Scientist: The starting design is a 63-residue minibinder against the DUF7083 domain-containing protein of Ancylostoma ceylanicum.

The target sequence is: MTTVSDEQFQQLLVALASTLQGLPKEENQQSTSAADPAKQFDTLAGRIAQFCYDPDADITFEAWYRRHVDIFTSDAKLLDEATRICLLLHKLDAASYEKYVSFILPQTPQRVKFDDAVNMAVQLSIQ

The starting binder is: SGEDRRRLFRFFNEHAPIMSRLLSYYLAGDRENAEFYARLIRVLFRRDPEMARVFARVARESN

Predicted complex (target, then binder):
Amino acid sequence: MTTVSDEQFQQLLVALASTLQGLPKEENQQSTSAADPAKQFDTLAGRIAQFCYDPDADITFEAWYRRHVDIFTSDAKLLDEATRICLLLHKLDAASYEKYVSFILPQTPQRVKFDDAVNMAVQLSIQ
Amino acid sequence: SGEDRRRLFRFFNEHAPIMSRLLSYYLAGDRENAEFYARLIRVLFRRDPEMARVFARVARESN
């Protein structure tokens, strides 16, 4: 992956603004509500420590995931599959994210089932 | 402002893999995949409302 150039910066402004406006509308306020899916996502994300790979400190993906498995498998059942994958990927550090998305090519993250995503991330972390 | 643009530029570079994929899919007209990565970025903005405001200001300035 290359860094973002000045030319790409301008293109990203347009692409991101246009694509965000085209997304299906969620409750666009980040308000507190038990029934609000965006709030449920934020609450669950706050309960999950960000994964920062550090094998010298026994911080591997498998150990980290095991510590949070109830959140991902039980508490996050209210989220659709794509959103559960977003929750997982959101908590990965940049290096782990890069390894994962490179590993699943030519598939995109939305076409990989959550359980398969976890298994693949475990395999990558062992290396 | 110039400071806002520098902060946003740094933010885009901090998340360059996501940004690069969004741009590539957007330019290719692959709406489904572009929307997926835009949803990831929306999560980042929900977690960092100041950066979301920075993006909004810069986007308005750039038309």
């Amino acid at each position: 992956m290359t860094t973002v150039s000045d030319e790409q910066f301008q293109q990203l402004l347009v692409a991101l603004a246009s694509t965000l406006q085209g997304l299906p509308k969620e409750e666009n306020q980040q308000s507190t509500s038990a029934a609000d899916p965006a709030k449920q996502f934020d609450t669950l994300a706050g309960r999950i420590a960000q994964f920062c790979y550090d094998p010298d400190a026994d911080i591997t993906f498998e150990a980290w995931y095991r510590r949070h498995v109830d959140i991902f498998t039980s508490d996050a059942k209210l989220l659709d599959e794509a959103t559960r994958i977003c929750l997982l990927l959101h908590k990965l550090d940049a290096a782990s994210y890069e390894k994962y998305v490179s590993f699943i090519l030519p598939q995109t993250p939305q076409r990989v089932k959550f359980d398969d995503a976890v298994n693949m991330a475990v395999q990558l972390s062992i290396q | 402002s110039g400071e806002d643009r520098r902060r946003l530029f740094r933010f885009f570079n901090e998340h360059a893999p996501i940004m690069s994929r969004l741009l590539s899919y957007y330019l290719a007209g692959d709406r489904e995949n572009a929307e997926f990565y835009a949803r990831l970025i929306r999560v980042l903005f929900r977690r960092d409302p100041e950066m979301a405001r920075v993006f909004a200001r810069v986007a308005r300035e750039s038309n």

How does it sit?

Colleague: Binder helix 1 runs along the target's V4, F9, L12 and L16 and also reaches target Y97 and V101. Helix 2 meets target C86, H90 and the stretch from T108 to Q110, while helix 3 adds F55 and V58 against target L13. All the structures and outcomes here come from computation, with no experimental test behind them.

Scientist: What does Y to H at position 26, in helix 1, do?

Colleague: Predicted binding stays about the same. The tyrosine lies against target A15 and S18, and the smaller histidine keeps only A15, suggesting that the S18 contact contributes little. Y26 stays.

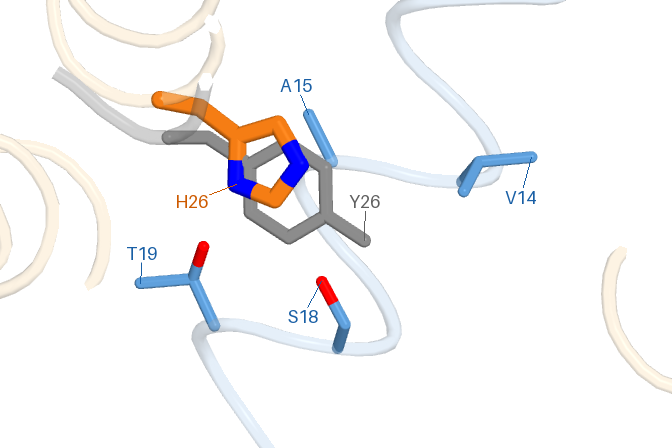
Y to H at position 26 beside target A15 and S18, with the old side chain gray, the new one orange and target residues blue. Each close-up shows one of several predicted models, with close polar atoms joined by dashes; the discussion ignores those that don't recur across predictions.

Scientist: How about P to N at position 17 with R to Y at position 46?

Colleague: The pair is predicted to leave binding essentially unchanged. In helix 1, proline rests on target Y97 and E98, whereas asparagine only grazes A94 and Y97. In helix 2, tyrosine keeps the arginine's contact with target A38 but cannot form its salt bridge to D42. Neither mutation is kept.

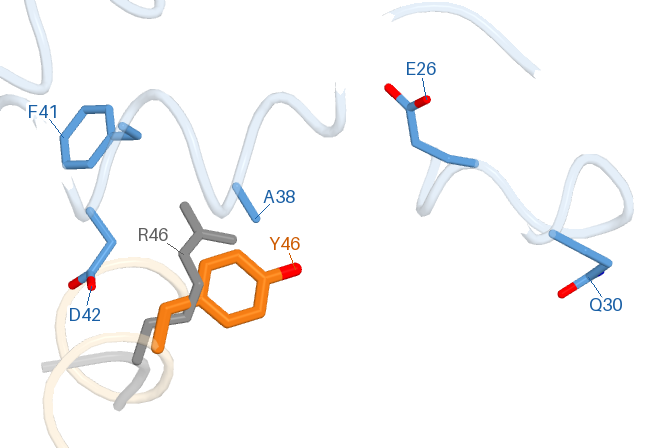
R to Y at position 46, with target A38, F41 and D42 nearby.

Scientist: And Y to F at position 25 with V to L at position 58?

Colleague: No real change in binding is expected, so both are dropped. Binder Y25 merely brushes target T108, and phenylalanine has no lasting contact. Leucine in helix 3 meets target L13 just as valine does, while binder F12 loses target L13 and L16. The extra bulk brings no evident benefit.

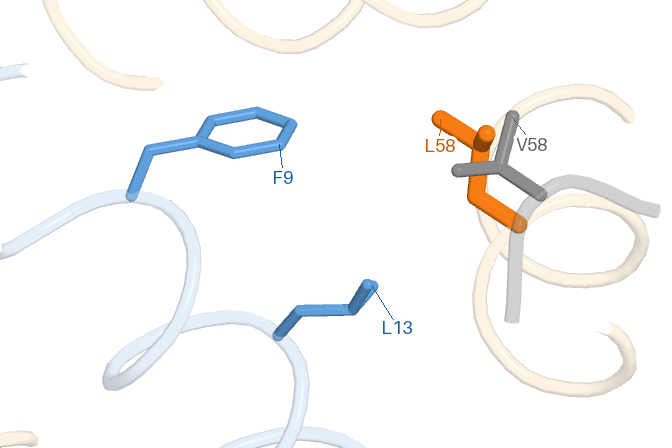
V to L at position 58, beside target F9 and L13.

Scientist: What comes of R to H at position 42, in helix 2?

Colleague: Modelled binding holds level, and R42 remains. Arginine touches target L23 and forms a salt bridge with E26, while the shorter histidine settles against L20 instead. Elsewhere, binder R47 gains target A45 and binder L22 loses target T19. The salt bridge appears replaceable.

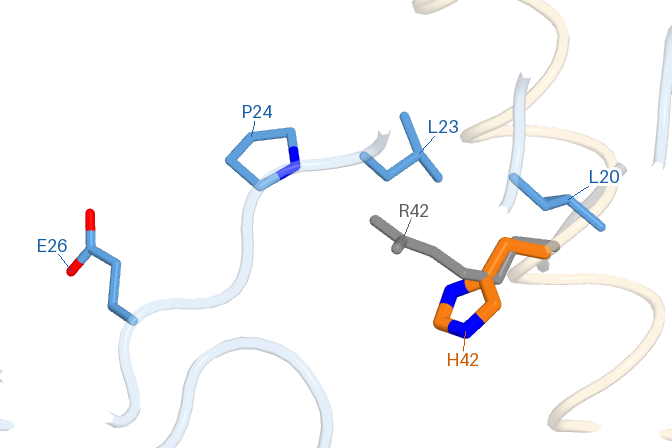
R to H at position 42, among target L20, L23, P24 and E26.

Scientist: What about R to A at position 46 alone?

Colleague: This variant is predicted neither to boost nor to diminish binding, and it is set aside. Alanine loses both the contact with target A38 and the salt bridge to D42. Together with the tyrosine variant, that suggests this charge pair adds little, as often happens when water competes for the charges.

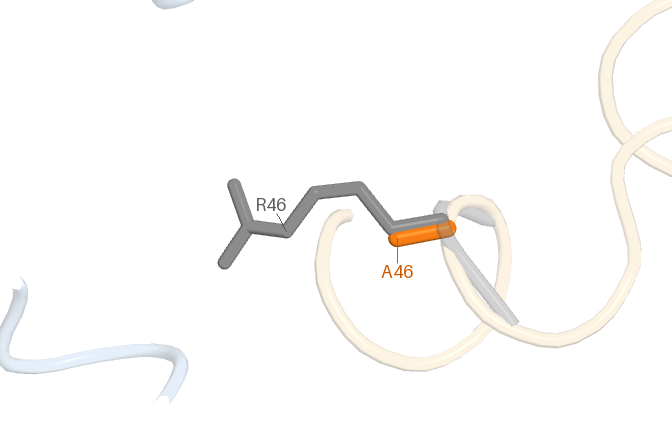
R to A at position 46, with the old binder laid onto the new pose and no target residue close enough to draw.

Scientist: Suppose we make F to I at position 12 and I to W at position 41.

Colleague: That is predicted to diminish binding, so neither is adopted. In the starting design, F12 of helix 1 nestles among target F9, L12, L13 and L16, and I41 of helix 2 also meets L16. The variant has no reliable placement on the target. Removing a ring and adding a bulky one nearby may spoil the fit, but I cannot tell which mutation is responsible.

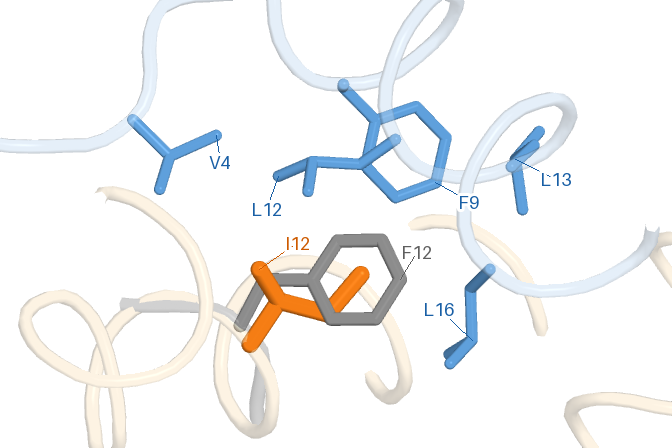
F to I at position 12 near target F9, L12, L13 and L16, with the variant laid onto the earlier design's pose.

Scientist: What happens with P to F at position 17 and S to K at position 20?

Colleague: Together they are predicted to boost binding, making this the best design so far. Both lie in helix 1. Phenylalanine keeps the proline's contacts with target Y97 and E98 and extends to V101. Serine has no stable partner, but the longer lysine reaches target T2 and hydrogen-bonds to the backbone of T3. Binder R39 also gains a salt bridge to target E27. Broader nonpolar coverage and the new hydrogen bond could each help, and their shares are unknown.

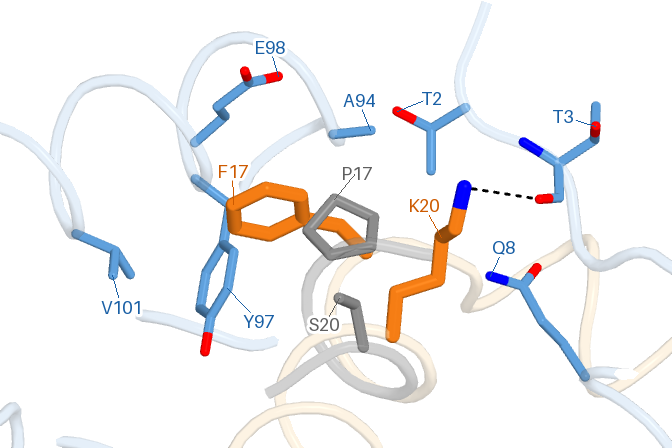
P to F at position 17 and S to K at position 20, with target T2, T3, Y97, E98 and V101.

Scientist: From that design, what do M to V at position 19 and F to M at position 45 do?

Colleague: They make little difference to predicted binding and are not retained. Valine in helix 1 preserves the contact with target L12, while methionine in helix 2 only skims target L16, which phenylalanine rests against. Binder A38 and R42 pick up target L20, but binder R39 loses its salt bridge, so gains and losses may cancel.

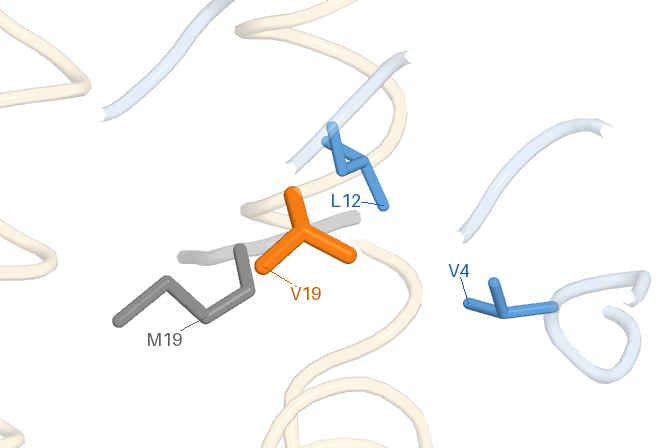
M to V at position 19, next to target V4 and L12.

Scientist: And in helix 2, E to N at position 32 with F to M at position 36?

Colleague: Binding is expected to be much the same, although the binder shifts. E32 has a hydrogen bond to target Q110 and a salt bridge to R111, whereas asparagine lies against target P37. Position 36 moves from target P109 and Q110 to F41 and T83, and binder F17 and R21 lose target V101. This looks like an alternative fit of similar quality, and we keep E32 and F36.

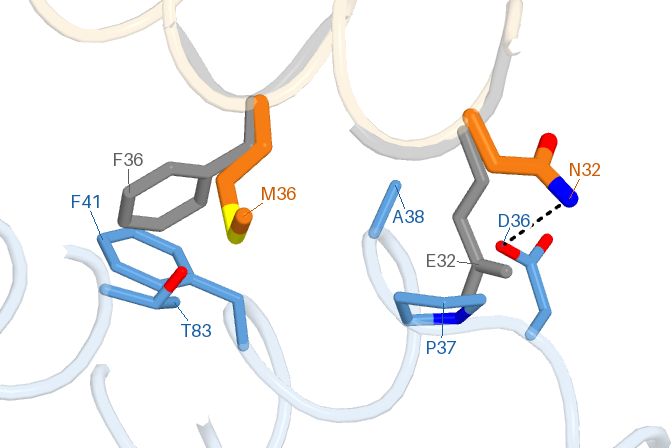
F to M at position 36 and E to N at position 32 near target P37, F41 and T83, with the old binder laid onto the new pose.

Scientist: What about L to F at position 22 with R to M at position 39?

Colleague: This combination is predicted to boost binding and becomes the best design so far. In helix 1, phenylalanine keeps the leucine's contacts with target L16 and T19 and adds L12 and A15. In helix 2, arginine touches target L23 and pairs with E27, while methionine lies against A82 and C86 instead. Binder F36 also gains target I85. Both new side chains plausibly suit these largely nonpolar surfaces, though neither can be credited alone.

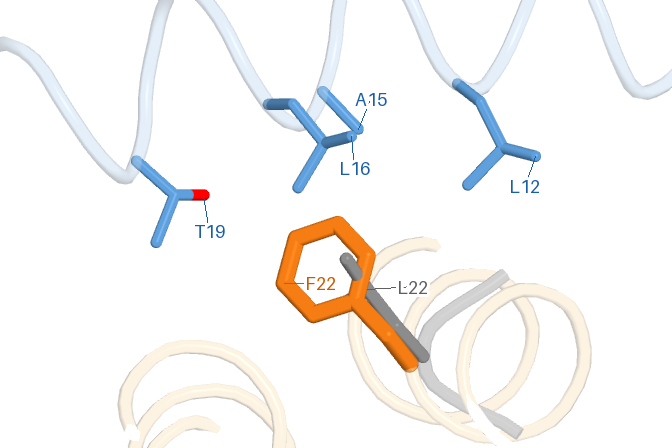
L to F at position 22, against target L12, A15, L16 and T19.

Scientist: Then L to M at position 40, also in helix 2?

Colleague: It is predicted to boost binding further, so M40 joins the best design so far. Leucine touches target C86, H90 and Y97, and methionine keeps just C86 and H90, so the contacts do not explain the gain. Its flexible, unbranched chain might simply fit more comfortably.

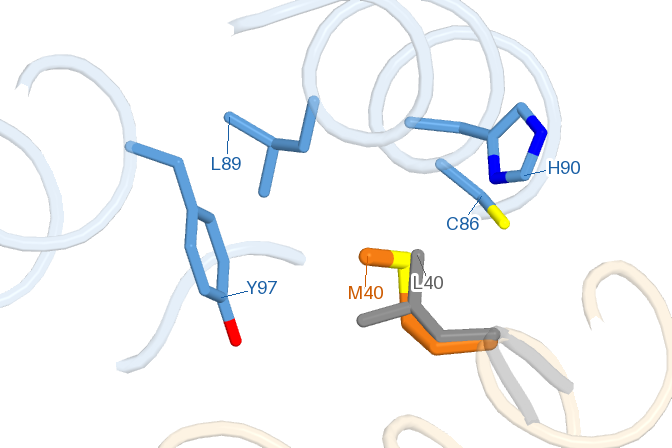
L to M at position 40, among target C86, L89, H90 and Y97.

Scientist: How does F to M at position 9, in helix 1, fare?

Colleague: Computed binding hardly moves, and the phenylalanine stays. Methionine covers the same target residues, V4 and F9, and binder R5 now touches target F9 too. This spot seems to accept a large nonpolar side chain with or without a ring.

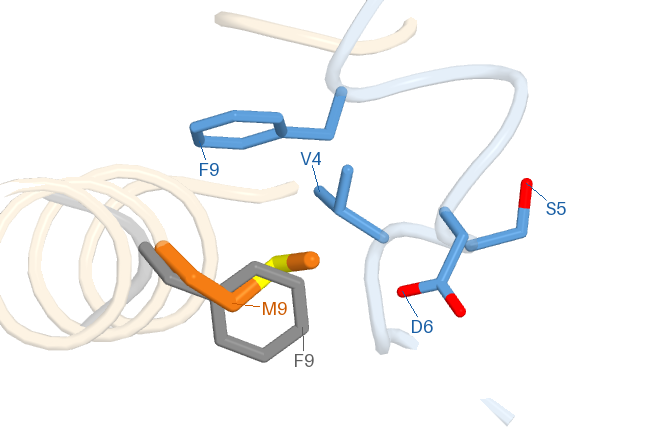
F to M at position 9, near target V4, S5, D6 and F9.

Scientist: And next door, L to M at position 8?

Colleague: The prediction is for similar binding, so L8 remains. Either side chain leans on target F9, and binder F12 regains target L13 in the variant. The two similarly sized hydrophobic residues appear interchangeable here.

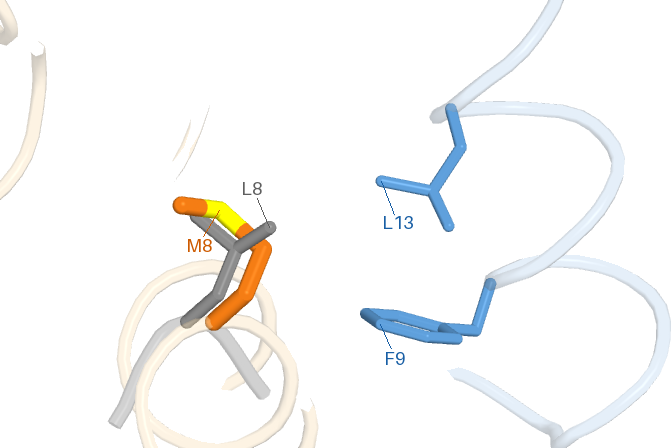
L to M at position 8, beside target F9 and L13.

Scientist: What do R to Q at position 21 and E to R at position 35 do?

Colleague: They are predicted to diminish binding, and both are discarded. In helix 1, the long arginine chain rests on target V101, which glutamine scarcely reaches. In helix 2, glutamate has no regular partner, while the new arginine meets target L23. Binder R42 also moves to L23, giving up target L20 and a hydrogen bond to the backbone of T19. Those losses or the weaker V101 contact could explain the result.

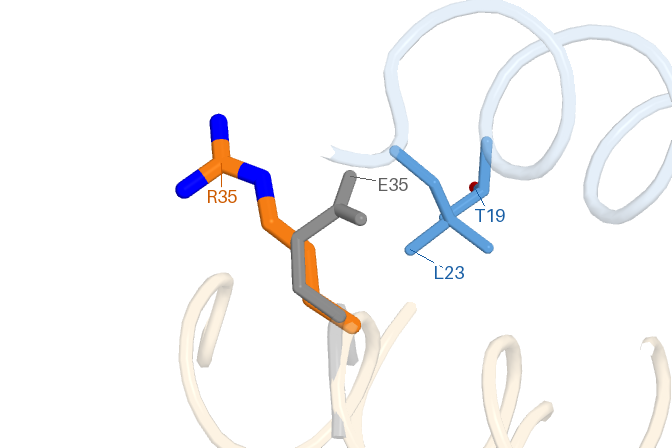
E to R at position 35, near target T19 and L23.

Scientist: What about I to N at position 18, in helix 1?

Colleague: That mutation is predicted to boost binding, giving a new best design so far. Isoleucine is by now only glancing off target Y97, whereas asparagine sits against it and forms a hydrogen bond. Binder M40 also reaches Y97, and binder Y37 gains target P109, though binder F36 loses target L89. Tyrosine has a hydroxyl as well as a ring, so a well-placed amide probably suits it better than a loose nonpolar contact.

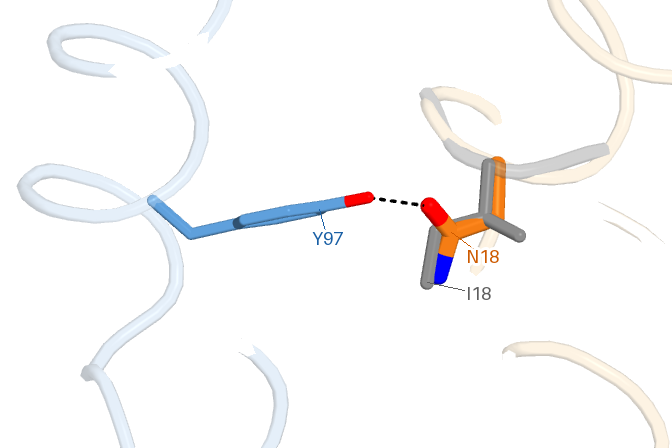
I to N at position 18, beside target Y97.

Scientist: And F to H at position 36 with M to S at position 40?

Colleague: The two are predicted to diminish binding sharply, so neither is kept. F36 spans target I85, C86, P109 and Q110, but histidine meets only A82. M40 covers target C86, L89, H90 and Y97, while serine hardly reaches C86. Binder N18 also loses its hold on target Y97. Smaller, more polar side chains probably leave this patch poorly filled, although their separate effects are unknown.

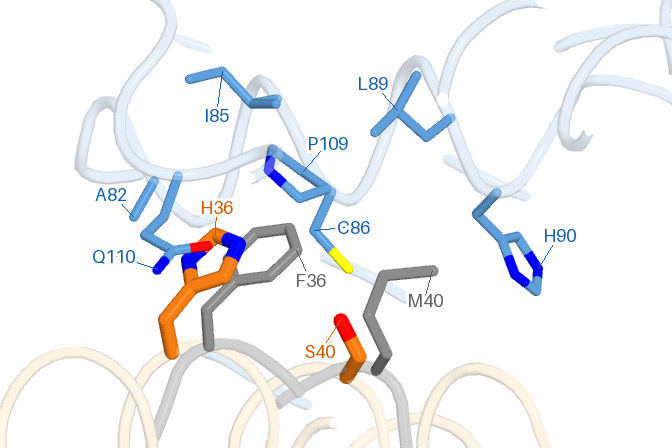
F to H at position 36 and M to S at position 40, with target A82, I85, C86, L89, H90, P109 and Q110.

Scientist: Which design comes out best overall?

Colleague: The one carrying F17, N18, K20, F22, M39 and M40. It is predicted to bind far better than the starting design, with a confidently modelled interface.

Its sequence is: SGEDRRRLFRFFNEHAFNMKRFLSYYLAGDRENAEFYAMMIRVLFRRDPEMARVFARVARESN

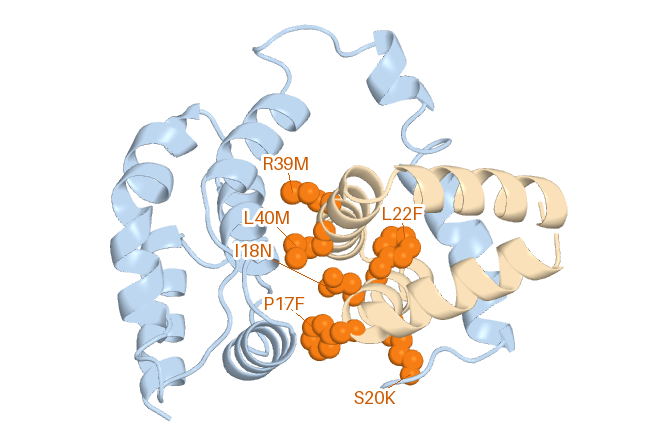
The whole final complex, with the target pale blue, the binder pale orange and the side chains that differ from the start as orange spheres.

Scientist: So what does this target want from a binder?

Colleague: The predictions favor nonpolar coverage of two regions. Along the target's F9, L12, L13 and L16, the binder uses aromatic F12, F22 and F55, with phenylalanine or methionine at position 9 and leucine or methionine at position 8. Around target C86 and Y97, the favored design places phenylalanine at 17 and 36 and methionine at 39 and 40.

Polar side chains are favored where they find a partner: binder N18 with target Y97, and binder K20 with the backbone of target T3. The salt bridges seen from binder positions 39, 42 and 46 appear dispensable.

The predictions argue against pairing isoleucine at 12 with tryptophan at 41, or glutamine at 21 with arginine at 35, and most strongly against making positions 36 and 40 smaller and polar together.